# Fitting a nanobody to an archaeal GON domain-containing protein

The target is a GON domain-containing protein from an unclassified member of the Euryarchaeota, and the sequence used may be just one domain of it.

Target sequence: MRMSLKAVLDEREIDPVLAGVCGIYCGTCEVYRAWVAQDRERLLEIAGARGVPVDRVLCTGCRMPGNFCFVGACPIRSCAESKGLAFCADCPEFPCAKIERAVEVAPGRVAVVQNGSRIRAIGWYAWLREQDARWRCPACHAKVAARDAACRTCGTVLGIP

Starting nanobody (VHH): EVQLVESGGGLVQTGDSLRLSCAASGSIEGVFFWAWFRQAPGKQRELVARVTKSKLTLYADFAKVRFTISRDTAKQTVYLQMSSLRPEDTAVYYCAVLTLLGTYWGQGTQVTVSS

Structure prediction before any mutation:
């Protein structure tokens, strides 16, 4: 029996590593996506655009111990680890000065305060399922990165959030 | 409460295969995944492979062709099947279980690949 595309998508497991400590959703990160897919061509494009060697365009996820991360050490992750917190959203001080600064200076983190509030409201895995569903092409349902102007699979123009 | 015990390391020759095992004692709550890491002398510990509870896998580039991670849920055991071993694979191999709140580590098992 052949399952519908919707049923196949609804049954997929979502990798918990995608739920970043600060509230970032790694499923929309171009570096993480290219690394996980072992997409050499995409990694070369990213390296060229960022002016860095391709062997530095890696990200194993912020939940991995000793993680290999393109952006280097993260004080926000270190803080949460020292407090024994799974998410910054679980901290009584959230959103703290570190989070507010990250939102101001790191375009990839613009939604972490909103995400943290949602994680508090519905739990991290339900939030993760929402993110997986949200960041898909409306026409072909392929996963898309937050900065994509068009779906890399089918070419459909993606809206501005 | 949780202890991870690695086994299966040893001295082998280039081209050989080796299977590492890691058994967990006790209940593990909130598991993200099981993983293997390695650390060669003078180098940083690095990810080799990881597998989720539903058996989704991720491999480091050096491992994706030659190594296979798997789990036996009935035995609470994770394995690393290593094939076509090279001297560069010489390292202490560590089992890890990652949870939302942190990582449990094994004591490590030595793998030495002679030329």
């Amino acid at each position: 029996m052949r399952m519908s595309l919707k049923a196949v998508l609804d049954e997929r497991e979502i990798d918990p590593v995608l739920a970043g400590v600060c509230g970032i959703y790694c499923g929309t990160c171009e570096v993480y996506r290219a690394w996980v897919a072992q997409d050499r061509e995409r990694l070369l494009e990213i390296a060229g655009a960022r002016g860095v060697p391709v062997d530095r365009v890696l990200c194993t996820g912020c939940r991995m111990p000793g993680n290999f991360c393109f952006v280097g050490a993260c004080p926000i992750r270190s803080c949460a680890e020292s407090k024994g917190l799974a998410f910054c959203a679980d901290c009584p001080e959230f959103p703290c000065a570190k989070i507010e600064r990250a939102v101001e200076v790191a375009p990839g983190r613009v939604a972490v305060v909103q995400n943290g509030s949602r994680i508090r409201a519905i739990g991290w895995y339900a939030w993760l399922r929402e993110q997986d569903a949200r960041w898909r092409c409306p026409a072909c349902h392929a996963k898309v990165a937050a900065r994509d102007a068009a779906c890399r699979t089918c070419g459909t123009v993606l809206g501005i959030p | 409460e949780v202890q991870l015990v690695e086994s299966g390391g040893g001295l082998v020759q280039t081209g050989d295969s080796l299977r590492l095992s890691c058994a967990a004692s006790g209940s593990i709550e909130g598991v993200f995944f099981w993983a293997w890491f390695r650390q060669a002398p003078g180098k940083q510990r690095e990810l080799v492979a990881r597998v989720t509870k539903s058996k989704l896998t991720l491999y480091a580039d050096f491992a994706k062709v030659r190594f296979t991670i798997s789990r036996d849920t009935a035995k609470q055991t994770v394995y690393l099947q290593m094939s076509s071993l090279r001297p560069e694979d010489t390292a202490v191999y560590y089992c890890a279980v990652l949870t939302l709140l942190g990582t449990y580590w094994g004591q490590g098992t030595q793998v030495t690949v002679s030329s």

The site combines the target's helical residues Pro16, Val17, Tyr32, Trp35, Val36 and Trp124 with loop residues Glu13, Asp15, Gln38, Arg63, Met64, Pro65, Phe68 and Gly84 to Phe87. Numbering is sequential along each chain and follows no antibody scheme.

All structures and binding effects here are computed, not measured, with each outcome reflecting how a prediction model scores the interface. Every trial alters the parent, meaning the best design so far.

## Trial 1

What do F33Y in CDR1 and L100I in CDR3 do together? The starting design has no reliable placement on the target, so neither old residue has known partners.

The pair is predicted to be harmless but brings no gain, and is not kept. Adding a hydroxyl and shifting a side-chain branch leave the placement just as uncertain.

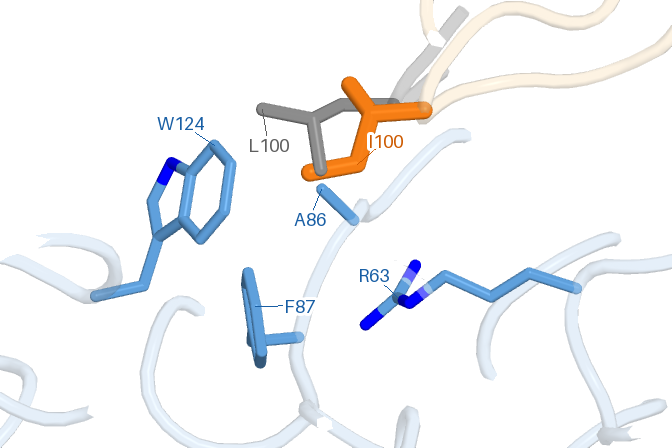
L100I is shown with target Arg63, Ala86, Phe87 and Trp124, with the old side chain gray, the new one orange and target residues blue. These views use one predicted model apiece and draw its polar contacts as dashes; only those that persist from model to model count as bonds in the text.

## Trial 2

How does T103N fare, exchanging a branched CDR3 hydroxyl side chain for an amide? Thr103 has no assignable contacts yet.

The variant is inferior by the score and is dropped. It also docks uncertainly, so no contact explains the difference.

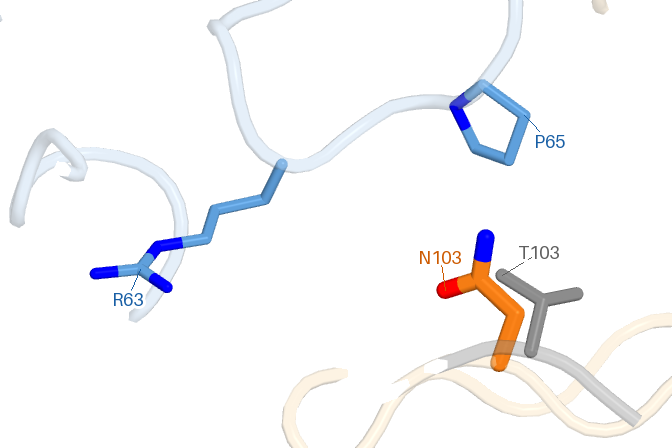
T103N is shown with target Arg63 and Pro65.

## Trial 3

What follows from S54R, which puts a long, positive side chain in CDR2? The partners of Ser54 are likewise unknown.

It is predicted to be helpful and becomes the parent. A credible complex emerges: Arg54 hydrogen-bonds to the backbone of target Glu11, rests against target Glu13 and bonds to Glu13 through its own backbone. Arginine's reach and charge may help locate CDR2 on this acidic loop.

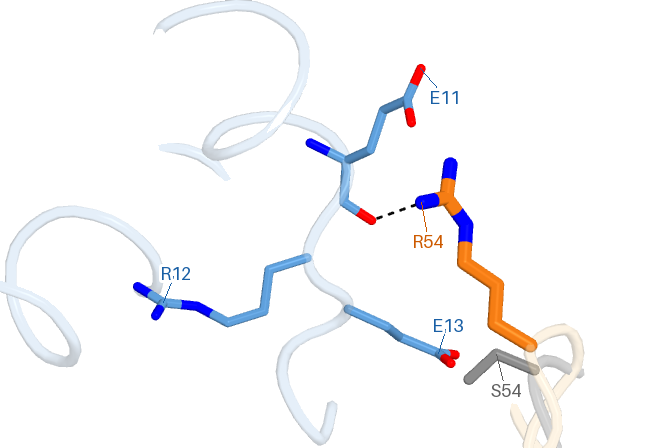
S54R is shown with target Glu11, Arg12 and Glu13.

## Trial 4

What happens when CDR2 takes both R54G and L58W? Arg54 engages target Glu11 and Glu13, while Leu58 only grazes target Trp35 and Val36.

The variant is expected to be a stronger binder, and both substitutions carry forward. Gly54 retains only the backbone bond to Glu13. Trp58 lies against Trp35 and Val36 and hydrogen-bonds to the Val36 backbone, and binder Lys64 gains a bond to target Gln38. The broad indole plausibly covers the hydrophobic patch better, though this trial cannot divide the credit.

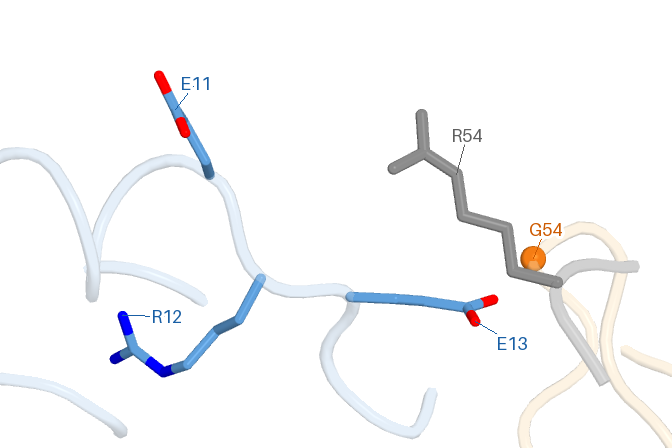
R54G is shown with target Glu11, Arg12 and Glu13.

## Trial 5

What is the effect of R50Y in CDR2? Arg50 forms a salt bridge with target Asp15 and a hydrogen bond with target Tyr32.

It is predicted to be very harmful and is discarded. The model can no longer place the nanobody with confidence, probably because neutral tyrosine cannot replace the charge pairing with Asp15.

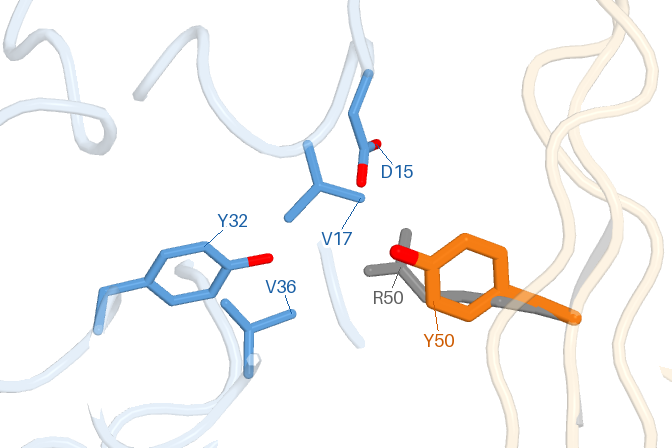
R50Y is laid onto the parent's pose, with target Asp15, Val17, Tyr32 and Val36.

## Trial 6

How does L100Y, an aromatic ring in CDR3, compare with the parent? Leu100 nestles against target Ala86 and Trp124.

It is expected to reduce affinity, so leucine stays. Tyr100 keeps both partners and adds a hydrogen bond to Trp124. Binder Leu101 now touches target Gly84, while binder Lys64 loses its bond to target Gln38. The bulkier ring may shift the whole nanobody, but the contacts give no clear explanation.

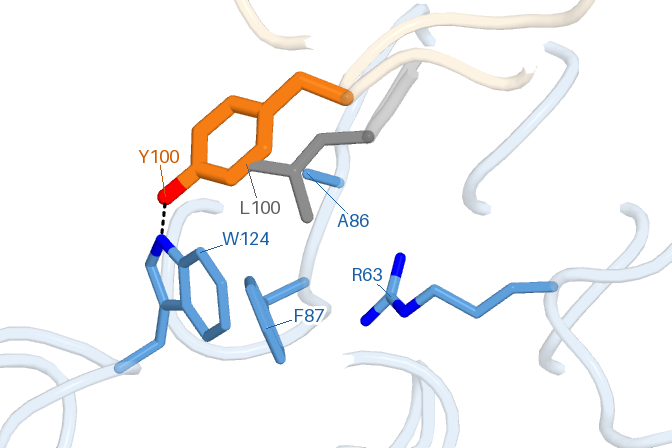
L100Y is shown with target Arg63, Ala86, Phe87 and Trp124.

## Trial 7

What comes of combining R50E with L100F? Arg50 bonds to target Asp15 and Tyr32, and Leu100 contacts target Ala86 and Trp124.

The variant is expected to be a much weaker binder and is set aside. No dependable complex remains. Glutamate would face Asp15 with a like charge, a plausible cause, although the share due to Phe100 is unknown.

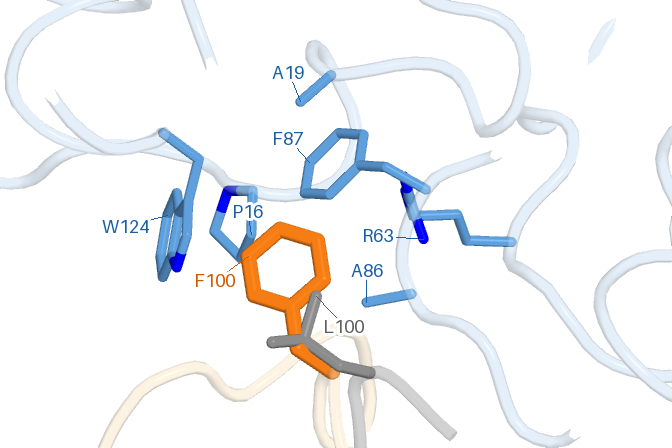
L100F is shown with target Pro16, Ala19, Arg63, Ala86, Phe87 and Trp124.

## Trial 8

How do F32V in CDR1 and T52D in CDR2 fare? Phe32 sits against target Pro16, Arg63 and Trp124, while Thr52 touches and hydrogen-bonds to target Glu13.

The pair is far inferior by the score and is not kept. The docking becomes uncertain. Valine may be too short to replace a ring, and aspartate may repel Glu13; either or both could be responsible.

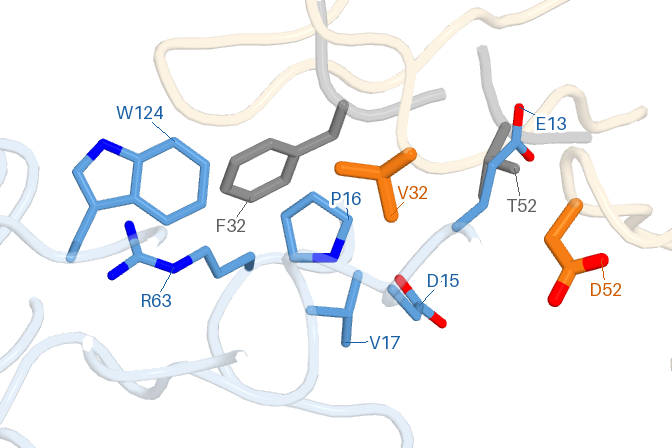
F32V and T52D are shown with target Glu13, Asp15, Pro16, Val17, Arg63 and Trp124.

## Trial 9

What does L98F do in CDR3? Leu98 makes hydrophobic contact with target Met64 and Pro65.

It is predicted to be harmful, and the parent stands. The variant has no trustworthy placement. Phenylalanine is also hydrophobic, so its larger, rigid shape is the likelier problem.

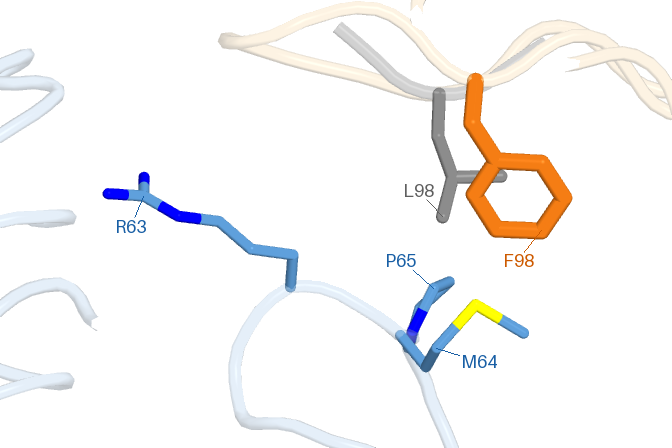
L98F is shown with target Arg63, Met64 and Pro65.

## Trial 10

What results from R50L and Y59W, both in CDR2? Arg50 pairs with target Asp15 and Tyr32, and the backbone of Tyr59 hydrogen-bonds to target Gln38.

Together they are expected to reduce affinity sharply, and both are dropped. The model finds no convincing complex. Leucine can form neither of arginine's polar bonds, which fits the earlier results at position 50, but Trp59 is not tested alone.

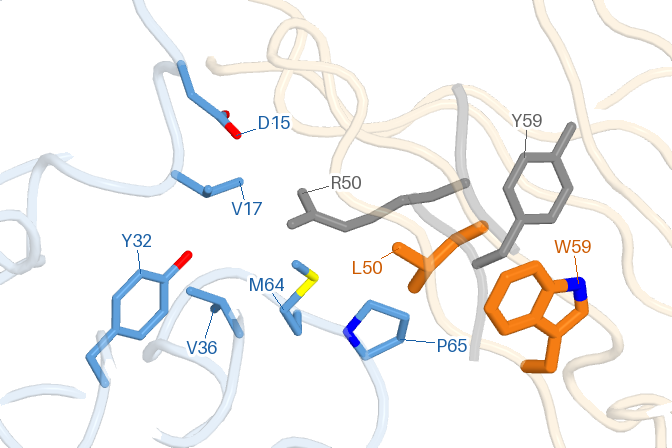
R50L and Y59W are shown with target Asp15, Val17, Tyr32, Val36, Met64 and Pro65.

## Trial 11

What happens with G54H, which adds an imidazole ring to CDR2? Gly54 meets target Glu13 through a backbone hydrogen bond.

The substitution is predicted to be very harmful and is rejected. The nanobody's placement becomes unreliable. The ring may crowd Glu13, or this loop may favor a backbone shape that glycine adopts most easily.

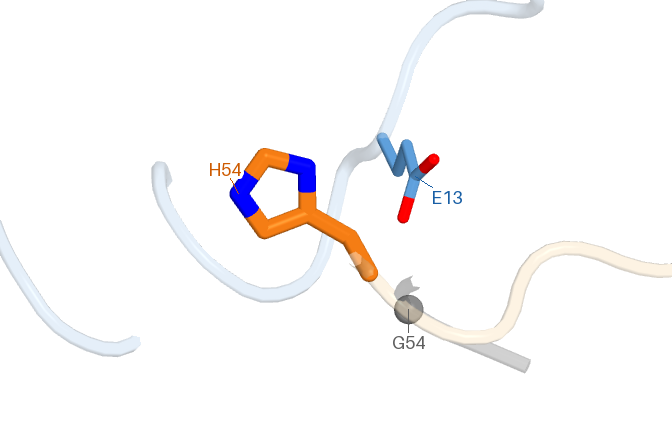
G54H is shown with target Glu13.

## Trial 12

How does G54A, adding just a methyl group, compare? It alters the same glycine whose backbone bonds to target Glu13.

The variant is expected to be a weaker binder, so glycine stays. Ala54 touches Glu13 but lacks the backbone bond, and binder Thr52 loses both its bond and its packing with Glu13. Even a methyl seems to disturb the loop's fit.

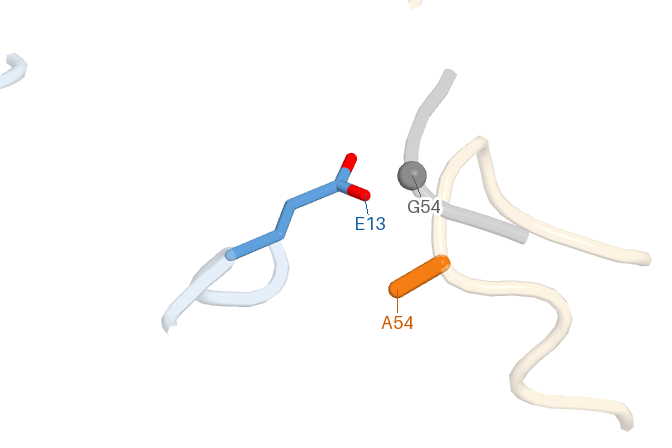
G54A is shown with target Glu13.

## Trial 13

What about G54S, which restores the starting residue? Serine offers a hydroxyl where Gly54 has only its backbone bond to target Glu13.

It is far inferior by the score and is discarded. No credible docking survives, suggesting that a hydroxyl cannot make up for glycine's compactness or flexibility.

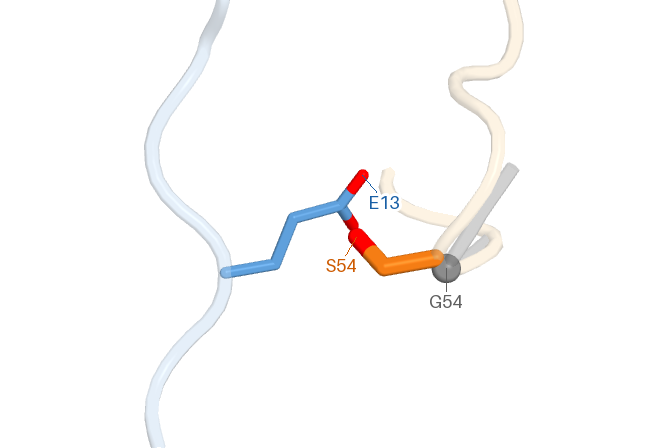
G54S is laid onto the parent's pose, with target Glu13.

## Trial 14

What does F32H, a smaller and more polar ring, do in CDR1? Phe32 contacts target Pro16, Arg63 and Trp124.

It is expected to enhance affinity greatly and becomes the parent. His32 keeps Pro16 and Trp124 but leaves Arg63, which binder Leu100 now touches, and binder Arg50 gains contact with target Val17. Binder Leu47 parts from target Met64, Thr52 stops packing against target Glu13, and Tyr59 loses its backbone bond to target Gln38. A compact ring may let neighboring loops settle better, though these exchanges do not explain so large a gain.

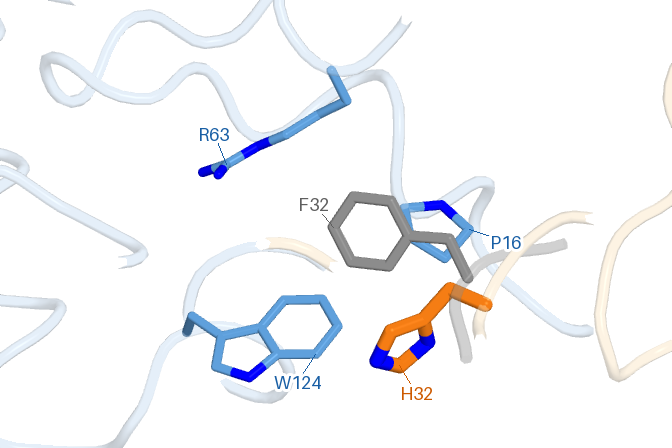
F32H is shown with target Pro16, Arg63 and Trp124.

## Trial 15

How does G54R fare with His32 and Trp58 in place? Gly54 still makes its backbone bond to target Glu13.

It is predicted to be very harmful and is not kept. Arg54 preserves that bond and packs against Glu13, as binder Thr52 now does, but binder Leu56 loses touch with Glu13. The earlier bond to target Glu11 does not return. Although arginine outscores serine in the starting design, glycine apparently suits this loop better.

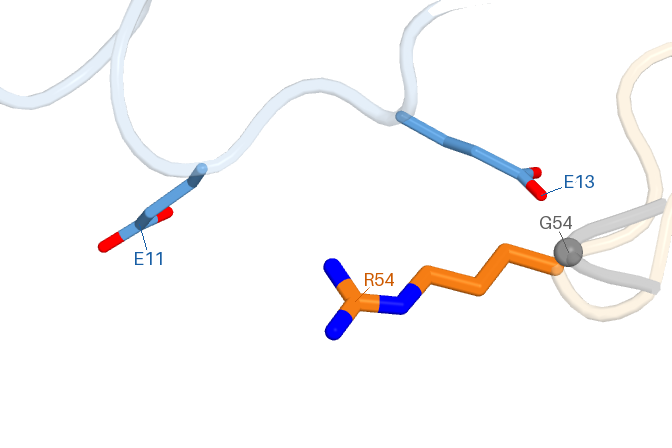
G54R is shown with target Glu11 and Glu13.

## Trial 16

What does G54A do alongside His32? Again, the residue replaced is the glycine bonded through its backbone to target Glu13.

The variant is expected to be a much weaker binder, and the parent stands. Ala54 touches Glu13, but positions 52 and 54 both lose their hydrogen bonds to it, and binder Trp58 no longer packs against target Val36. Binder Leu47 regains target Met64, and binder Lys64 bonds to target Gln38. These gains seemingly cannot offset a disturbed CDR2.

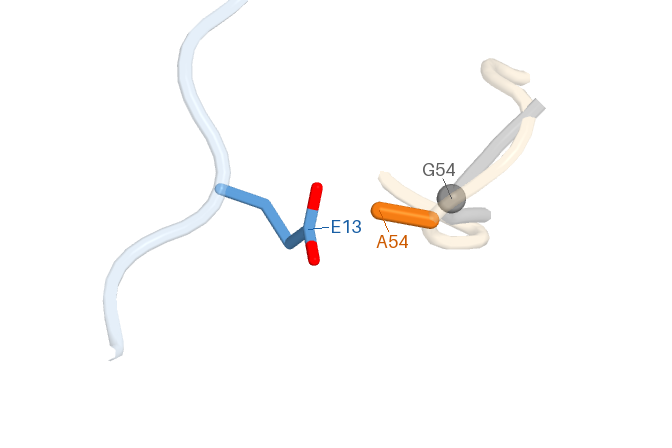
G54A is shown with target Glu13.

## The best design and what the target wants

The best design comes from trial 14 and carries F32H, S54G and L58W. It is far superior to the start by the score, though its predicted interface is only moderately confident.

Final sequence: EVQLVESGGGLVQTGDSLRLSCAASGSIEGVHFWAWFRQAPGKQRELVARVTKGKLTWYADFAKVRFTISRDTAKQTVYLQMSSLRPEDTAVYYCAVLTLLGTYWGQGTQVTVSS

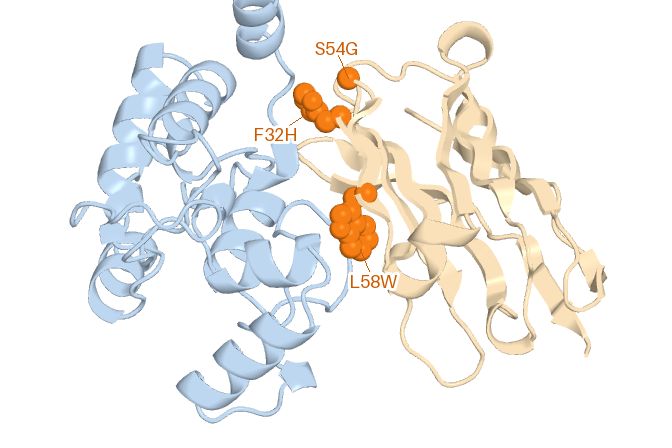
The final complex has the target in pale blue, the binder in pale orange and the side chains that differ from the start as orange spheres.

The predictions favor a CDR2 that complements the target's acidic loop: Arg50 to pair with Asp15, Thr52 and a glycine backbone at 54 to hydrogen-bond with Glu13, and Leu56 resting on both acids. Beside them, Trp58 covers target Trp35 and Val36, though its benefit is never isolated.

In CDR1, the compact ring of His32 is preferred against target Pro16 and Trp124, while Phe33 covers target Pro16, Val17 and Met64. In CDR3, the predictions favor leucine at 98, against target Met64 and Pro65, and at 100, among target Arg63, Ala86, Phe87 and Trp124. Binder Phe37, Thr103 and Trp105 surround target Pro65.

The computed results argue against replacing Arg50, adding a side chain at 54, or putting aromatic rings at 98 or 100. Asparagine at 103 is also disfavored, as is the pairing of valine at 32 with aspartate at 52.